# A minibinder on the DUF7907 protein of Colletotrichum

We began with a 63-residue minibinder that laid an extended strand against its target, a DUF7907 domain-containing protein from Colletotrichum. The strand paired with the target through backbone hydrogen bonds, while two helices rested against a largely aromatic patch. Every structure and binding effect here was predicted by computation, and none was measured in a laboratory.

Target sequence: MKTASVLALLGVTSATAQFTNQTKPFWLKFSPTNDSSVVTYLASCHSGAGQAGLCPETGGSSHTQYFLNETQSDYQGHILGALTWDQPIGNGNPISSGMNLSPQLVSNGAIPIFSPGDSALFTLGFDENEALFIATNADDSRAAPNAPNYSLEAYYRWHVCWTFVGNYFYKSLVWVTAGAPSNP

Starting design: SDLSDAELKALVKRLKKDPEQRERAFQLFVELKERHGDTPLPVRANWVFFDENGNPIPPSEAR

Modelled complex:
Amino acid sequence: MKTASVLALLGVTSATAQFTNQTKPFWLKFSPTNDSSVVTYLASCHSGAGQAGLCPETGGSSHTQYFLNETQSDYQGHILGALTWDQPIGNGNPISSGMNLSPQLVSNGAIPIFSPGDSALFTLGFDENEALFIATNADDSRAAPNAPNYSLEAYYRWHVCWTFVGNYFYKSLVWVTAGAPSNP
Amino acid sequence: SDLSDAELKALVKRLKKDPEQRERAFQLFVELKERHGDTPLPVRANWVFFDENGNPIPPSEAR
Repeated sequence: MKTASVLALLGVTSATAQFTNQTKPFWLKFSPTNDSSVVTYLASCHSGAGQAGLCPETGGSSHTQYFLNETQSDYQGHILGALTWDQPIGNGNPISSGMNLSPQLVSNGAIPIFSPGDSALFTLGFDENEALFIATNADDSRAAPNAPNYSLEAYYRWHVCWTFVGNYFYKSLVWVTAGAPSNP
Repeated sequence: SDLSDAELKALVKRLKKDPEQRERAFQLFVELKERHGDTPLPVRANWVFFDENGNPIPPSEAR
């Protein structure tokens, strides 16, 4: 039977996105890297049909609740997963929407966008200081054409700045890919 | 341009509703960012677990 070859191909993509647990709900907050005494909470902000951004909270009586859908993978004992929120929809139950990074035109800043489905980034984690990181093998700050000797590392390239996403102009958490921010 | 910040924001918002004007809207948005001296602010983001009363608790207690 030749079905074993097909099964091997199908199994590859599932193994990296399989979630084994979901955390209790939590809030997200941020501080400037040089002033931890200034604290601002993050909220889900409208960013198009079926989409939400990750924005400084601008009021309200309660903070947005987020979840980490945990994988079997870890970085130095810190479980990696996908960041989600239960996005409200019309007259239906909320839909779990995962965060990915959307590249911007003419900028090295990528914008967090929550959307339904299975396209979420699943390499997010929180370190021993409870800080959000992305674990990746690619350190594009090296720019060297032959830097194949990469290791899994935690990166903390978060910034807050004004963004333009579709028809929406808003402050957002932003991931600056390599080097200094450019047109973020 | 000679537009105020409020006028520029309103113009960008209006123009981007028109598919034929989206590129112009983007160029005006770049001008708006430059005017604000919008320097990206490096931040640390953290999670905060909470109890039934909405009080922050350590992650070890969020079981």

A script chose the edits. Each mutant was built on, and compared with, the best design so far, which we call the incumbent.

## Serine in place of Pro40, tyrosine in place of Phe50

This pair was predicted to be beneficial and became the incumbent. Tyr50 kept the packing against target Pro25, Phe26 and Trp27 and added a hydrogen bond to target Gln65, a natural job for a hydroxyl. Ser40 stayed against target Cys161 and Pro181 but left Pro184.

The pose also shifted, giving binder Lys16 a salt bridge to target Asp35 and a hydrogen bond to target Ser37. We could not credit either edit alone.

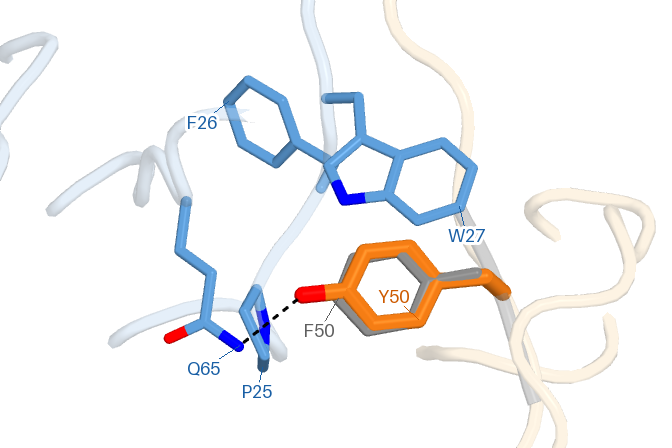
Tyrosine in place of Phe50 beside target Pro25, Phe26, Trp27 and Gln65, with the old side chain gray, the new one orange and target residues blue. Each close-up shows one of several predicted models, with close polar atoms joined by dashes; the text counts only contacts that most of the models share.

## Leucine in place of Pro42

The prediction here was deleterious. Leucine kept the strand's backbone hydrogen bond to target Thr33 and packed against both Thr33 and His159, so local contacts offered no explanation. Farther away, binder Lys16 lost its polar partners. Perhaps proline's rigidity had helped position the binder.

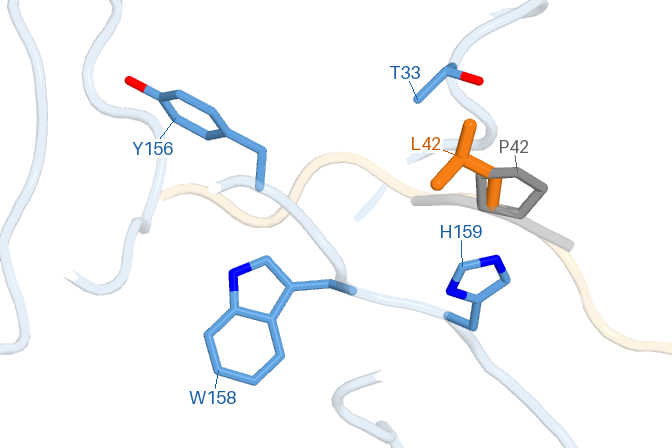
Leucine in place of Pro42, with target Thr33, Tyr156, Trp158 and His159.

## Glutamine in place of Val12, arginine in place of Phe49, valine in place of Ala62

These three were predicted to be strongly deleterious. Phe49, just past the strand, had covered target Thr23 through Phe26. Arginine traded that packing for a salt bridge to target Glu130, and the pose shifted. Gln12 reached target Phe169, while Val62 had no lasting contact. The missing ring was a plausible culprit, though never tested alone.

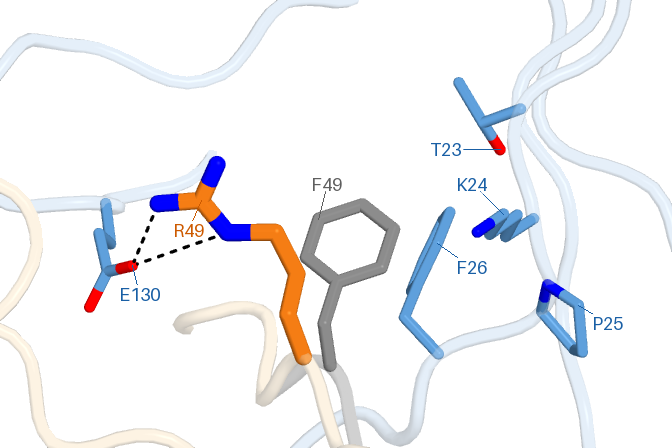
Arginine in place of Phe49, with target Thr23, Lys24, Pro25, Phe26 and Glu130.

## Tyrosine in place of Arg22, serine in place of Glu34

Together, these second-helix edits were predicted to be deleterious. Arg22 had leaned on target Thr40 and Tyr41, and Glu34 on target Trp162. Neither replacement held a contact, and binder Lys16 again left target Asp35 and Ser37.

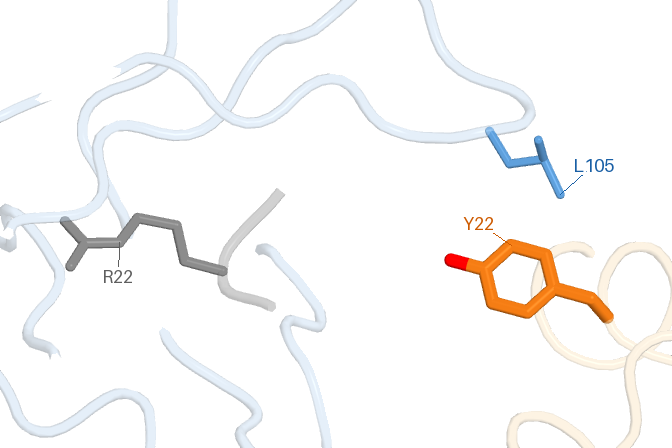
Tyrosine in place of Arg22 near target Leu105, with the old binder laid onto the new pose.

## Isoleucine in place of Lys16

This edit was also predicted to be deleterious. Isoleucine could make neither the salt bridge to target Asp35 nor the hydrogen bond to Ser37, and settled against target Phe164. The second helix lost contacts too, suggesting that a hydrophobic residue here drew the helices toward a less favorable resting place.

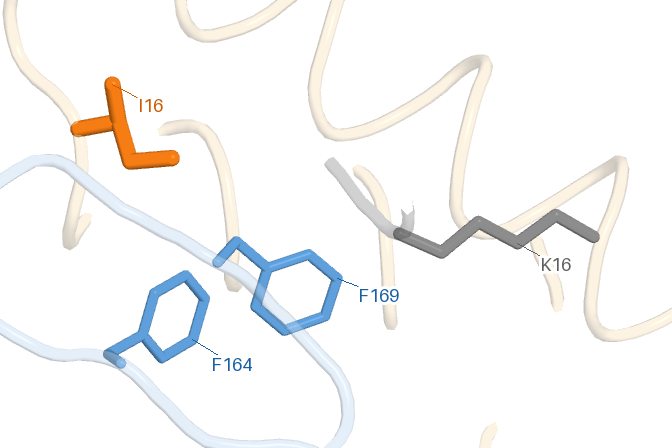
Isoleucine in place of Lys16 near target Phe164 and Phe169, with the old binder laid onto the new pose.

## Phenylalanine in place of Glu34, valine in place of Tyr50

The pair came out neutral in the prediction, so the incumbent stayed. Phe34 spread from target Trp162 onto Val160 and Cys161. Val50 gave up target Gln65 and Phe26, but still packed against Pro25 and Trp27 and gained a backbone hydrogen bond to Pro25. Gains and losses may have canceled.

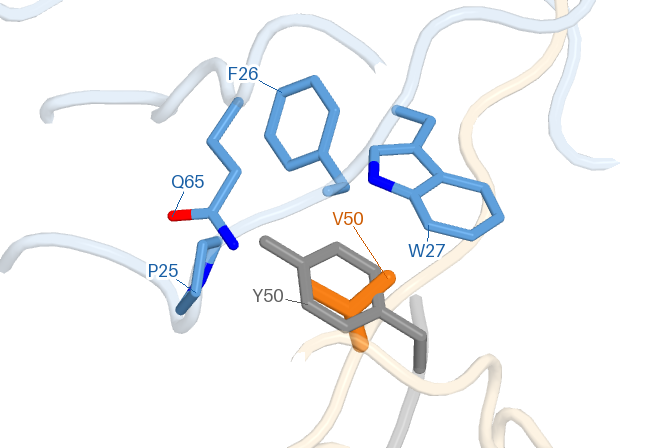
Valine in place of Tyr50, with target Pro25, Phe26, Trp27 and Gln65.

## Tyrosine in place of Arg22

On its own, this edit was predicted to be deleterious, so it could have accounted for the earlier result with Ser34. Tyrosine again found no stable partner, and binder Lys16 again lost its own. A bulky ring may have fitted poorly where flexible arginine lay along the target.

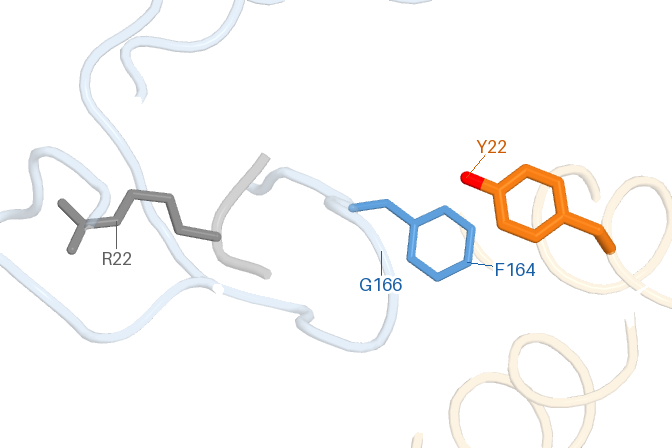
Tyrosine in place of Arg22 near target Phe164 and Gly166, with the old binder laid onto the new pose.

## Alanine in place of Val43, lysine in place of Asn46

These strand edits were predicted to be neutral and were not kept. Alanine lost packing against target Phe30, Ser31 and Trp158, and lysine lost asparagine's hydrogen bonds to the backbone of target Asn129 and Glu130. Both preserved the strand's backbone pairing, which may explain the tolerance. Binder Lys16 left target Asp35 here too, so losing that bridge did not always mean a worse prediction.

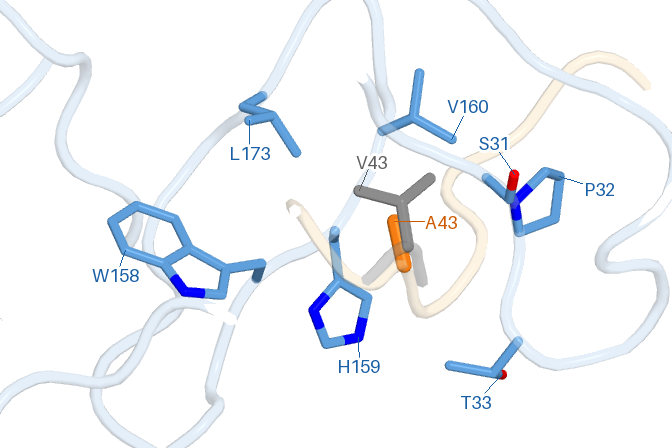
Alanine in place of Val43, with target Ser31, Pro32, Trp158, His159 and Val160.

## Tyrosine in place of Phe29

Predicted to be beneficial, this mutant became the incumbent. The ring stayed against target Pro32, Asp35 and Val38, and its new hydroxyl hydrogen-bonded to target Asn34, the likely source of the gain. Binder Arg22 lost target Thr40 and Tyr41, so those particular contacts appeared dispensable.

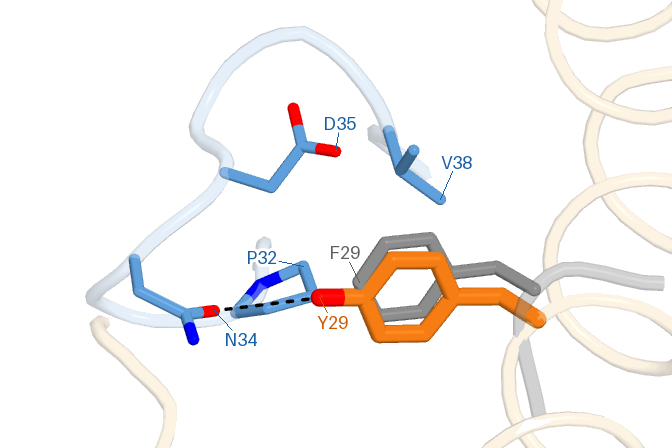
Tyrosine in place of Phe29, with target Pro32, Asn34, Asp35 and Val38.

## Alanine in place of Lys16, methionine in place of Val30, asparagine in place of Trp47

The predicted effect was neutral, leaving the incumbent unchanged. Ala16 exchanged target Ser37 for Val38, and Met30 left target Trp162, only grazing Val160 and Lys171. On the strand, Asn47 lost target Leu68 but kept Phe26, Phe126 and the backbone pairing, and added a hydrogen bond to target Glu130. New polar contacts may have offset the lost bulk.

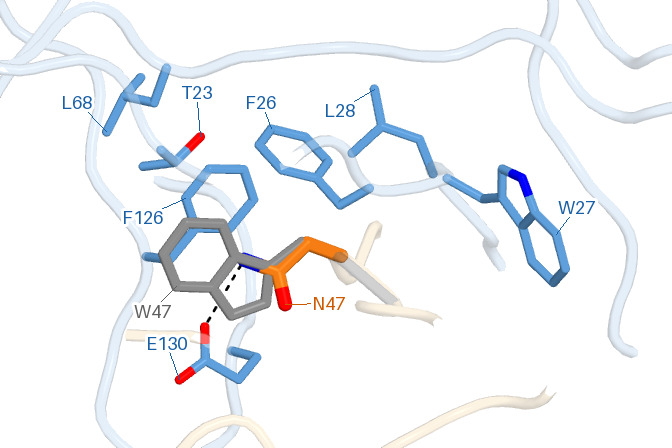
Asparagine in place of Trp47, with target Phe26, Leu68, Phe126 and Glu130.

## Phenylalanine in place of Arg63

This edit at the binder's C-terminus was predicted to be neutral and was set aside. A salt bridge to target Glu70 gave way to packing against target Thr23. Chain ends are often mobile, so neither contact may have counted for much.

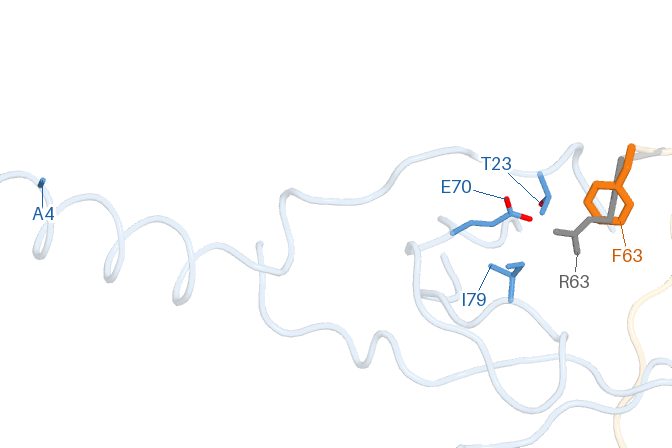
Phenylalanine in place of Arg63, with target Thr23 and Glu70.

## Serine in place of Glu23, tyrosine in place of Leu28, tryptophan in place of Arg44

Again the prediction was neutral, and the incumbent stood. Ser23 kept target Thr58 but lost Glu57 and Gly59. Position 28 had no lasting contact before or after. Trp44 exchanged target Ala131 for Thr33, while keeping Tyr156 and the backbone hydrogen bond to Ser31. Once more, the strand accepted a different side chain with its pairing intact.

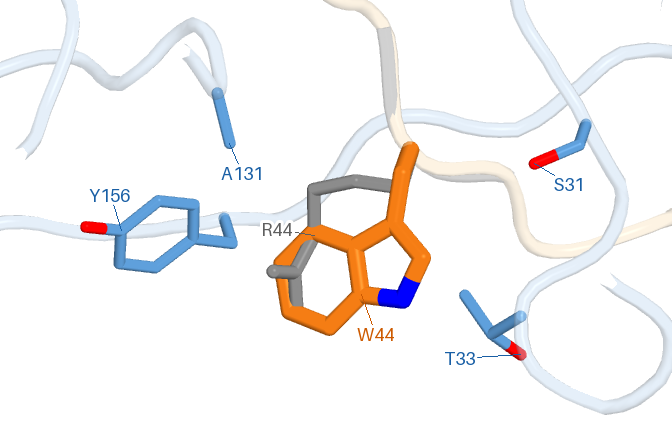
Tryptophan in place of Arg44, with target Ser31, Thr33, Ala131 and Tyr156.

## Glutamate in place of Gln27, phenylalanine in place of Tyr29, tyrosine in place of Val30

This combination was predicted to be beneficial and took over as incumbent. Gln27 had made no lasting contact, whereas glutamate formed a salt bridge to target Lys171. Tyr30 reached beyond target Trp162 to Val160 and Lys171.

Phe29 kept its packing but surrendered the hydrogen bond to target Asn34. Since tyrosine had been favored there earlier, the gain probably came from positions 27 and 30, whose shares we could not separate.

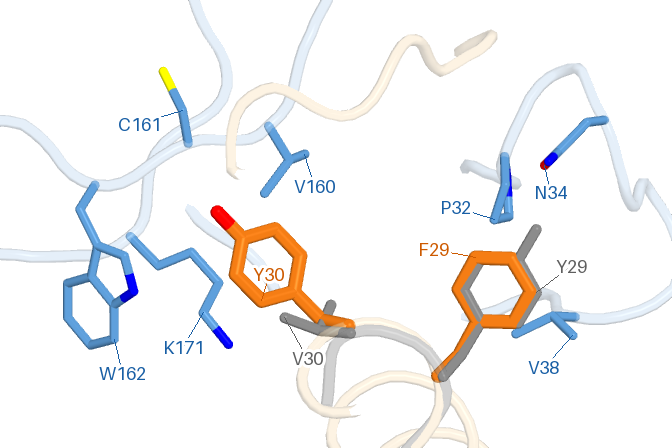
Phenylalanine in place of Tyr29 and tyrosine in place of Val30, with target Pro32, Asn34, Val38, Val160, Trp162 and Lys171.

## Proline in place of Glu27, glycine in place of Ala45

The pair was predicted to be strongly deleterious, and the binder adopted a different pose. Pro27 lost the bridge to target Lys171. Ala45 had paired with and packed against target Leu132, but glycine paired with target Ser31 and Thr33, implying that the strand had slipped. Proline disrupts helices and glycine loosens strands, so either could have been responsible.

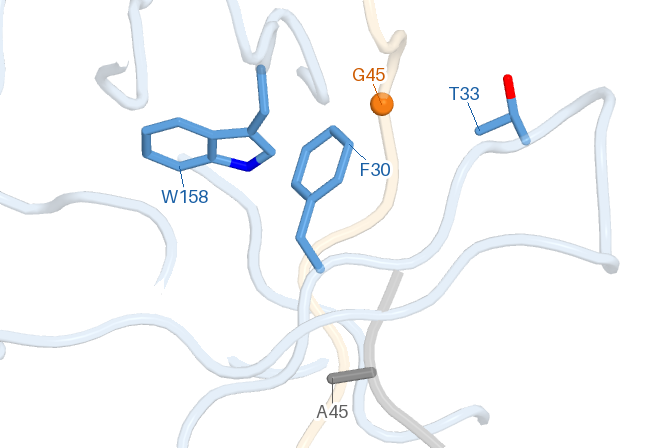
Glycine in place of Ala45 near target Phe30, Thr33 and Trp158, with the old binder laid onto the new pose.

## Leucine in place of Phe26, phenylalanine in place of Leu41

These edits, too, were predicted to be strongly deleterious. Binder Phe26 had nestled among target Phe30, Val38, Thr40, Pro56 and Val160, whereas leucine merely brushed target Val106 in a shifted pose. Phe41 kept its backbone pairing and reached target Phe30. The second helix probably lost an anchor, although the larger Phe41 could also have crowded it out.

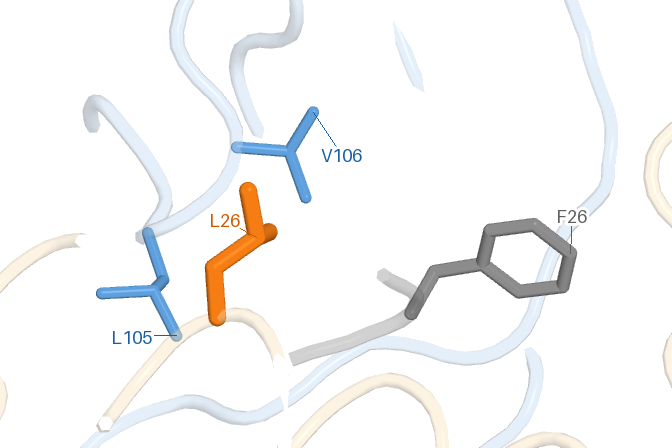
Leucine in place of Phe26 near target Leu105 and Val106, with the old binder laid onto the new pose.

## What this target wants from a binder

The best design carried Glu27, Tyr30, Ser40 and Tyr50, with position 29 back to phenylalanine. It was predicted to be far better than the start, with a confidently modelled interface.

Final design: SDLSDAELKALVKRLKKDPEQRERAFELFYELKERHGDTSLPVRANWVFYDENGNPIPPSEAR

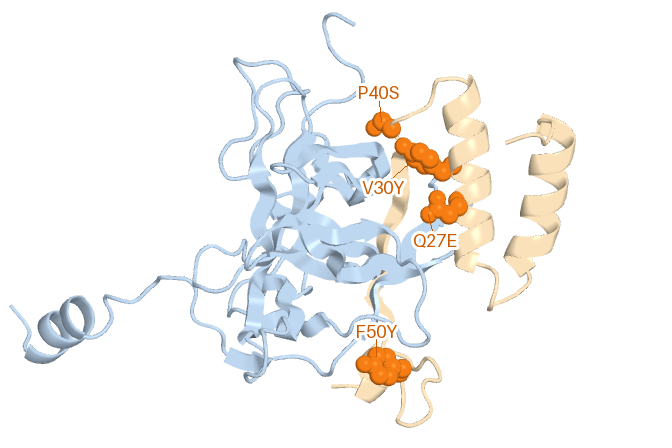
The whole final complex, with the target pale blue, the binder pale orange and side chains that differ from the start as orange spheres.

The predictions favored an intact strand across binder positions 41 to 48. Its backbone pairing appeared to matter more than the side chains at 43, 44, 46 and 47, while proline was preferred to leucine at 42. Beyond the strand, the best design laid Phe49 and Tyr50 over the target's Pro25 region.

On the helices, the predictions favored aromatic rings at binder positions 26, 29 and 30, an acid at 27 facing target Lys171, and lysine over isoleucine at 16, near target Asp35. Tyrosine at 29 helped alone but was never tried alongside Glu27 and Tyr30.

They argued against tyrosine at 22. The largest predicted losses came from mutants that removed the ring at 26 or 49, or combined a helix proline with a strand glycine. Each carried several edits, and each moved the binder from its pose.